# Side-chain swaps in a minibinder against acyl carrier protein

The starting design is a 63-residue helical minibinder that lays its first two helices against an acyl carrier protein from Actinomycetes. All structures and binding outcomes here are computed, not measured.

Target: MNGQRKGNPVSAEITLNTSELRELVADTLDVESSALTDDALFIEELGVDSVVALELAVTLEQRYGIRIPEEELVELRTFPDIRDLLSRKLGG

Starting binder: SPPILSRAEVRAFVEKFVPVARFLRRRGESDRDIRNILRLLLGYDGLNDGDIEELVRQVMARI

Predicted complex (target, then binder):
């Protein structure tokens, strides 16, 4: 629980924390958090290898308990793309 | 312009992606889905469709 915790078991566990997500993405892509701006393209601008981008997708599936099929992998070019995909998968 | 791959470049791509394809198969992806994922990943390297299909074929032959 962060500083906003409720030790109560009714708290939703699958809520999207944007700051936490940004740290996870930056760590997985091995980029500086400051370089992970909303308009930064992972592969074209940050130089992320395509295999590392696949690793990110797998990491997200495991962390959030979701599936990201091939047709959705093409959507994940920037950090907001990831945030928006996760919002759809978790909030529905 | 689409690149023309040397023998060394073909070998490098195959060596890079065989482990990826094996991982995808181990986690339960169908061969159809593995091929589609390989096409996506190779497309990021700027290869033309013909080179992509040949590389996919060679990778799948080795897993």
């Amino acid at each position: 629980m962060n500083g906003q915790r409720k030790g109560n078991p009714v708290s939703a566990e699958i809520t999207l924390n944007t700051s936490e997500l940004r740290e996870l993405v930056a760590d997985t892509l091995d980029v500086e958090s400051s370089a992970l701006t909303d308009d930064a393209l992972f592969i074209e601008e940050l130089g992320v290898d395509s295999v590392v981008a696949l690793e990110l997708a797998v990491t997200l599936e495991q962390r959030y308990g979701i599936r990201i099929p091939e047709e959705e992998l093409v959507e994940l070019r920037t950090f907001p793309d990831i945030r928006d995909l996760l919002s759809r998968k978790l909030g529905g | 312009s689409p690149p023309i791959l040397s023998r060394a470049e073909v070998r490098a791509f195959v060596e890079k992606f065989v482990p990826v394809a094996r991982f995808l198969r181990r986690r339960g992806e169908s061969d159809r889905d593995i091929r589609n994922i390989l096409r996506l990943l190779l497309g990021y390297d700027g290869l033309n469709d013909g080179d992509i299909e040949e590389l996919v074929r060679q990778v799948m032959a080795r897993i």

On binder helix 1, F17 and V20 cover target V51, and F23 meets target V58. On helix 2, I37, L40, L41 and Y44 line a largely nonpolar target patch formed by I43, S50, L54, L73 and V74. Binder K16, R27 and E29 make salt bridges to target D49, E61 and R67, respectively.

Each mutant is compared with the template, meaning the best design so far.

## Y to Q at position 44

Predicted affinity decreases sharply. The tyrosine on helix 2 rests against target I43 and S50, whereas glutamine reaches only I43. A flexible amide is probably a poor substitute for a broad ring here.

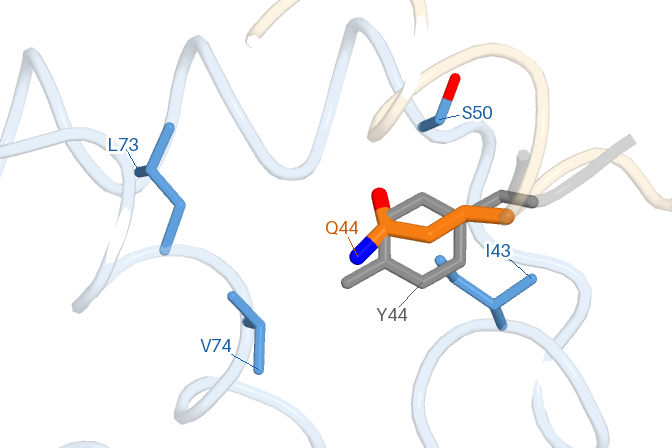
Y to Q at position 44, with the old side chain gray, the new one orange, and target I43, S50, L73 and V74 blue. Dashes in these pictures mark polar contacts in a single prediction; the discussion ignores those that don't recur across predictions.

## N to L at position 36, I to F at 37, L to A at 40

Together these swaps decrease predicted affinity. Phenylalanine trades target L54 for P69, alanine gives up most of the packing on target L73 and V74, and the new leucine only grazes target E70. Thinner hydrophobic coverage may be responsible, though no swap is isolated.

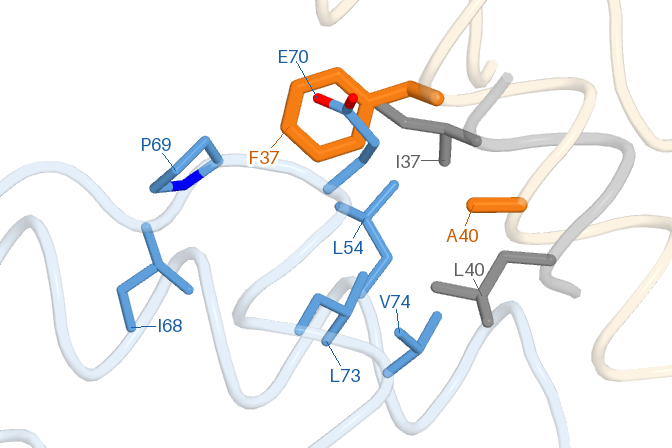
I to F at position 37 and L to A at 40, near target L54, P69, E70, L73 and V74.

## V to A at position 20, N to Y at 36, Y to H at 44

This mutant shows a large decrease in predicted affinity. The original residues touch target V51, E70, I43 and S50, but the mutant cannot be placed reliably, so its contacts offer no explanation.

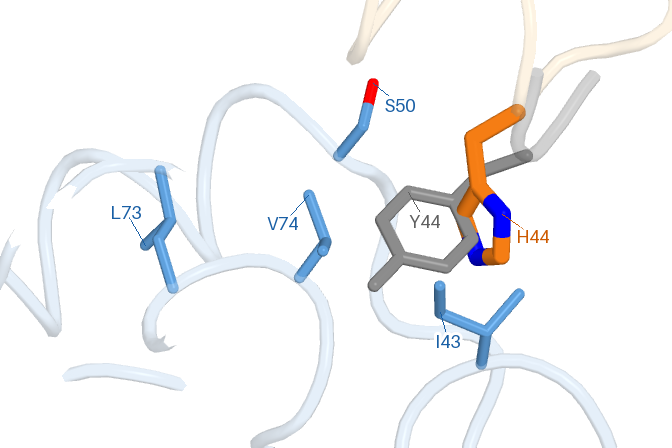
Y to H at position 44, beside target I43, S50, L73 and V74.

## R to H at position 27

Predicted affinity decreases steeply. The arginine on helix 1 pairs with target E61 while lying near the like-charged target R67. With histidine, no dependable binding arrangement emerges, leaving the cause open.

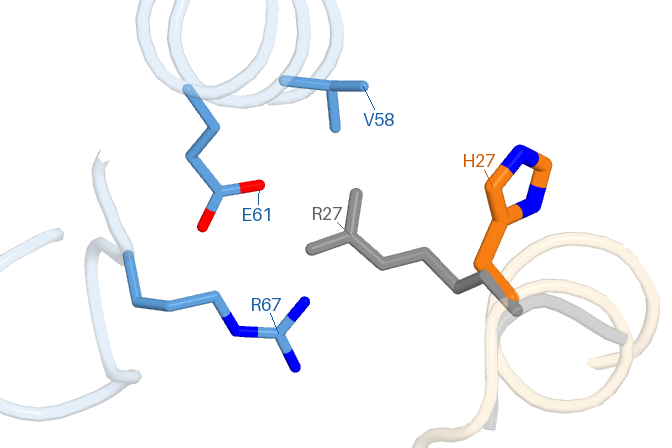
R to H at position 27, overlaid on the template's pose, with target V58, E61 and R67.

## D to T at position 33

Predicted affinity increases, and this mutant becomes the template. The aspartate on helix 2 has no lasting target contact. Threonine settles against target E70, while binder N36 loses its packing there. A neutral side chain plausibly suits this acidic neighbor better than another carboxylate.

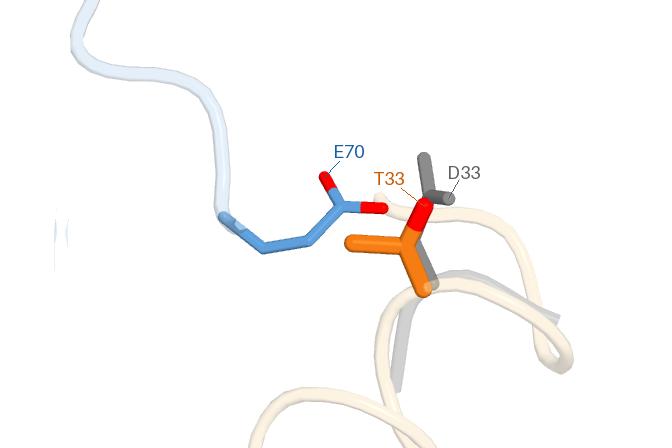
D to T at position 33, next to target E70.

## F to D at position 17

The result is a large decrease in predicted affinity. Phenylalanine covers target V51, and the aspartate mutant has no well-defined placement. Putting a charge against a nonpolar side chain probably costs hydration with nothing in return.

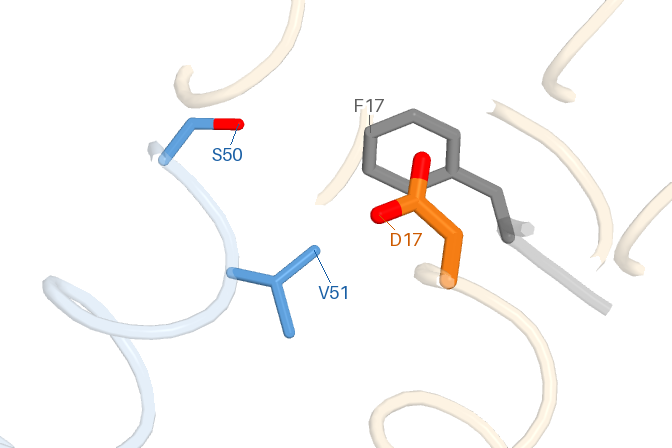
F to D at position 17, with target S50 and V51.

## Y to W at position 44

This swap increases predicted affinity and is carried forward. Tryptophan keeps tyrosine's contacts with target I43 and S50 and extends to A53, L73 and V74. Binder D45 also gains a hydrogen bond to target S50. The larger ring seems to fill the hydrophobic patch more completely.

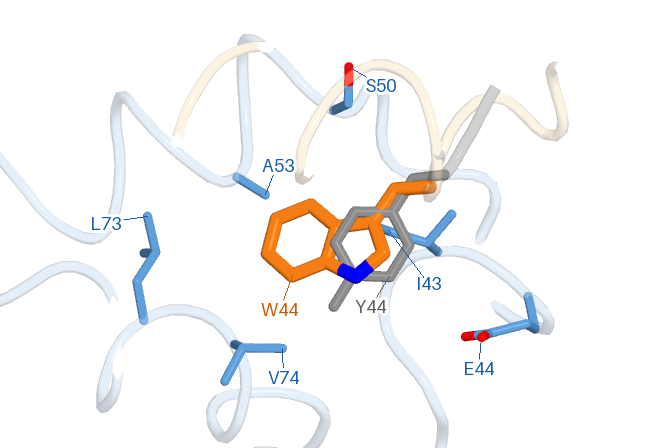
Y to W at position 44, among target I43, S50, A53, L73 and V74.

## S to P at position 6, L to I at 40, L to V at 55

Predicted affinity increases, so all three swaps join the template. Binder positions 6, in a loop, and 55, on helix 3, have no consistent target contact before or after. Position 40 keeps target V74 and shifts from L73 to E70. These contacts do not clearly explain the gain, which belongs to the set.

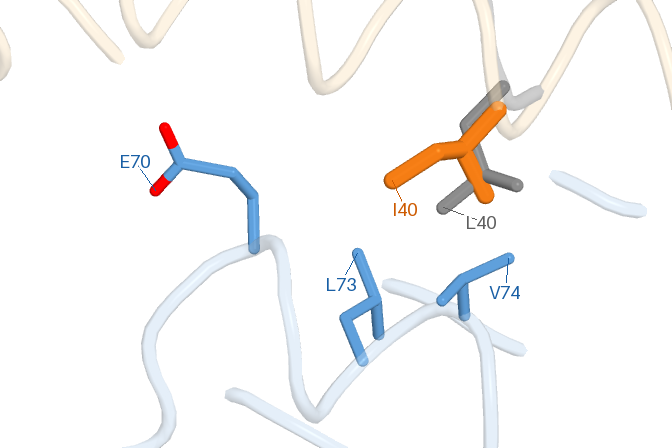
L to I at position 40, with target E70, L73 and V74.

## I to M at position 40

Here predicted affinity decreases. Methionine touches target L73 and V74 instead of E70 and V74, while binder W44 loses both of those hydrophobic partners. The longer side chain may compete with tryptophan for the same surface.

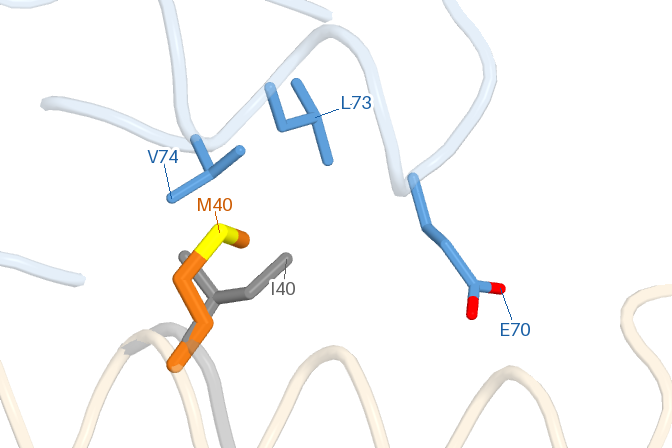
I to M at position 40, facing target E70, L73 and V74.

## E to L at position 29

Predicted affinity decreases greatly. The glutamate, in the loop between helices 1 and 2, forms a salt bridge with target R67. Leucine cannot supply that charge, which may be why no convincing complex is modelled.

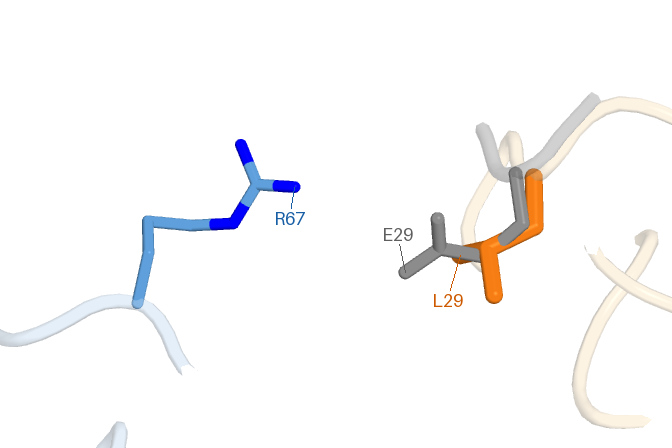
E to L at position 29, beside target R67.

## E to W at position 29

Tryptophan also brings a large decrease in predicted affinity. It merely brushes target R67 and I68 in place of the salt bridge, and binder T33 and N36 lose their hydrogen bonds to target E70. Both replacements suggest that the negative charge matters.

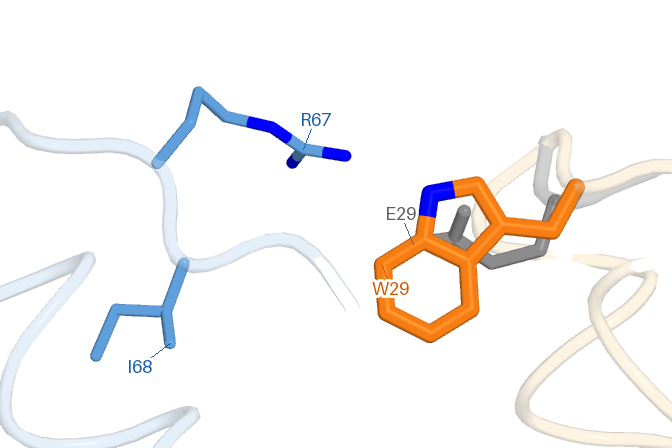
E to W at position 29, near target R67 and I68.

## R to K at position 27

Predicted affinity is essentially unchanged, and the template keeps arginine. Lysine preserves the bridge to target E61 without the close approach to target R67, and binder L24 picks up target L54. None of this yields a clear benefit.

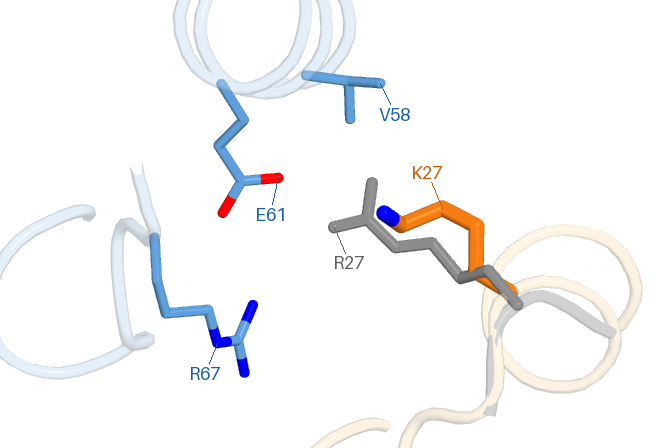
R to K at position 27, with target V58, E61 and R67.

## K to Y at position 16, N to K at 36, W to T at 44

This combination decreases predicted affinity sharply. In the template, these positions provide the bridge to target D49, a hydrogen bond to target E70 and tryptophan's broad footprint. Losing the ring is a plausible contributor, but the mutant's placement is too uncertain to apportion blame.

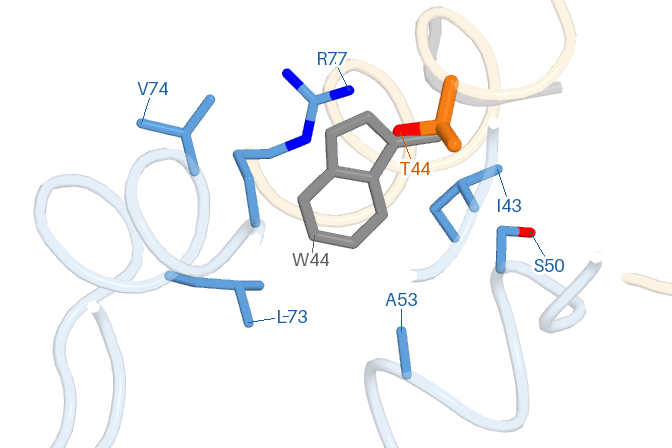
W to T at position 44, overlaid on the template's pose, with target I43, S50, A53, L73, V74 and R77.

## L to S at position 41

Predicted affinity decreases by a wide margin. Leucine sits against target S50 and L54, which serine hardly reaches. Binder F17 gains both contacts, but V20 loses target V51 and T33 loses target E70. A small polar residue probably leaves the middle of the interface underfilled.

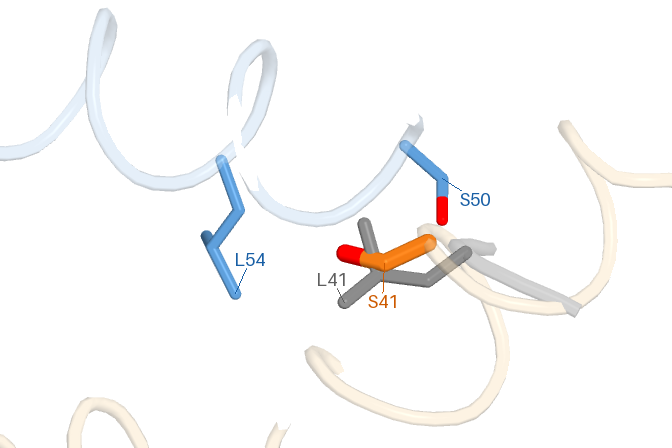
L to S at position 41, opposite target S50 and L54.

## V to I at position 20, R to W at 27, N to K at 36

A large decrease in predicted affinity follows. Isoleucine retains target V51, tryptophan exchanges the bridge to target E61 for contact with V58, and lysine replaces a hydrogen bond to target E70 with a salt bridge. Meanwhile, binder T33 lets go of target E70, and binder I37 of target L54. The losses may jointly outweigh the new ion pair.

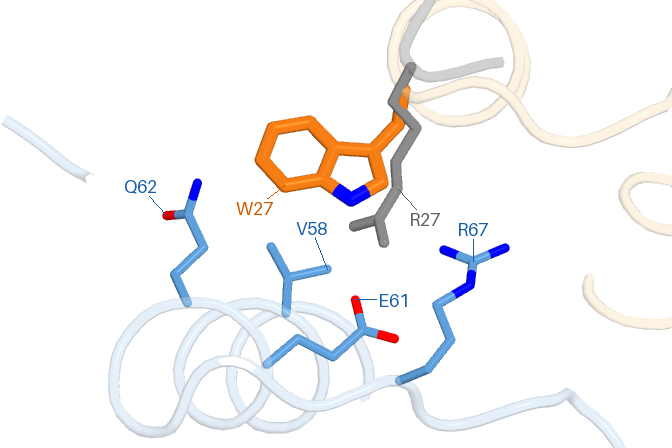
R to W at position 27, near target V58, E61, Q62 and R67.

## R to G at position 27

Predicted affinity holds about steady, and the template stays. Glycine has no stable target contact, while binder L24 gains target L54. The bridge to target E61 therefore looks dispensable, and its loss alone cannot explain the histidine result.

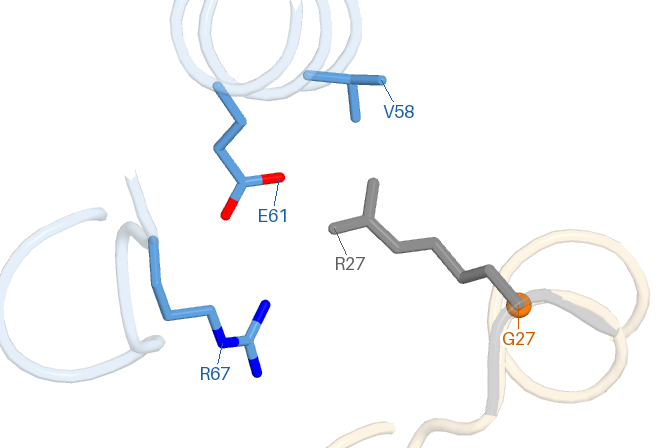
R to G at position 27, with target V58, E61 and R67.

## K to L at position 16, L to F at 41, D to P at 45

Predicted affinity decreases heavily. Position 16 gives up its bridge to target D49 to touch V51, and proline contacts target S50 without aspartate's hydrogen bond. Phenylalanine adds target A53 and L73, but binder T33 loses target E70. Lost polar pairings, or proline straining helix 2, could override the extra packing.

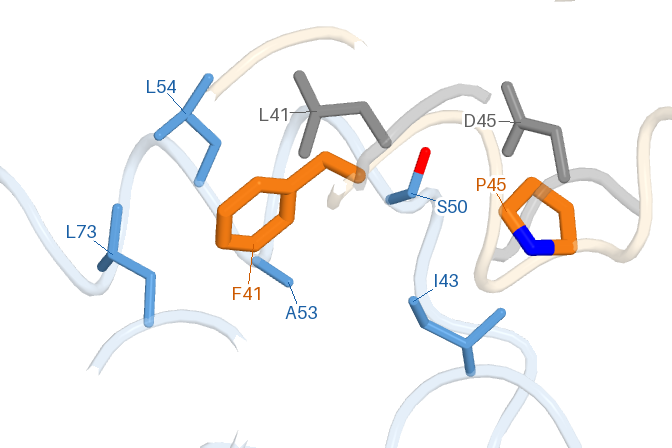
L to F at position 41 and D to P at 45, among target I43, S50, A53, L54 and L73.

## N to L at position 36, I to W at 37, L to Y at 41

With these swaps, predicted affinity decreases. Tryptophan adds target A57 and E61, and tyrosine adds target A53. However, binder positions 33 and 36 no longer hydrogen bond to target E70, and binder V20 leaves target V51. The added bulk may shift the fit, so touching more residues need not help.

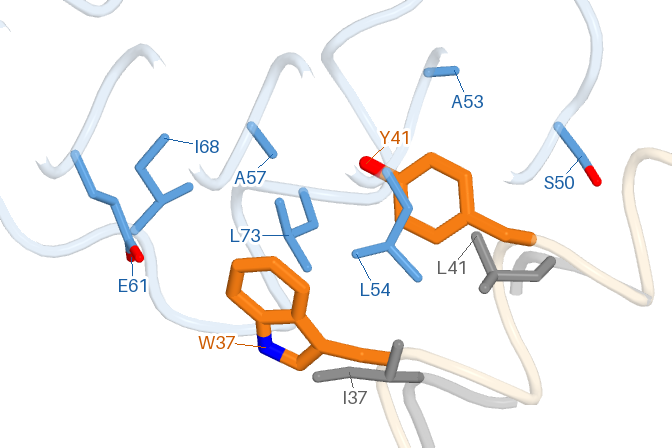
I to W at position 37 and L to Y at 41, with target S50, A53, L54, A57, E61 and L73.

## The overall best design and what the target wants

The best design carries S to P at position 6, D to T at 33, L to I at 40, Y to W at 44 and L to V at 55. Its predicted affinity is far higher than the starting design's, and its interface is modelled with confidence.

Final binder: SPPILPRAEVRAFVEKFVPVARFLRRRGESDRTIRNILRILLGWDGLNDGDIEEVVRQVMARI

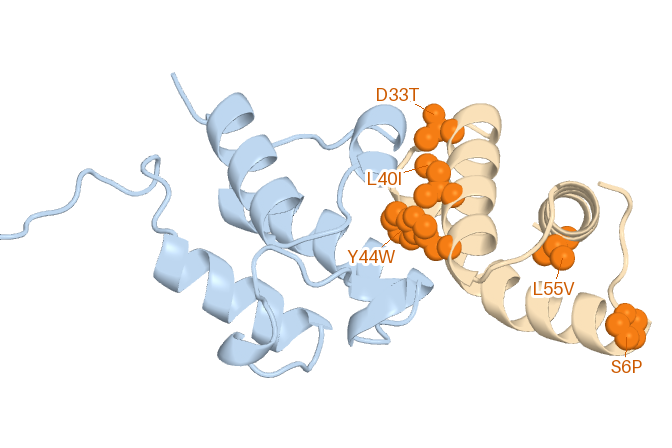
The whole final complex, with the target pale blue, the binder pale orange and side chains that differ from the start as orange spheres.

The predictions favor a hydrophobic center on binder helix 2. Tryptophan at 44 spans target I43, S50, A53, L73, V74 and R77, leucine at 41 covers target S50 and L54, and isoleucines at 37 and 40 complete the patch. On helix 1, they favor keeping nonpolar F17 against target V51.

Around that center, they favor glutamate at binder position 29 facing target R67, and neutral hydrogen-bonding residues, T33 and N36, facing target E70, although N36 is never swapped alone. Binder position 27 accepts arginine, lysine or glycine, but not histidine.

The computed results argue against aspartate at 17, hydrophobic replacements at 29, methionine at 40, and smaller polar residues at 41 or 44. Aromatics at 37 or 41 also deserve caution, though that evidence comes only from combined swaps.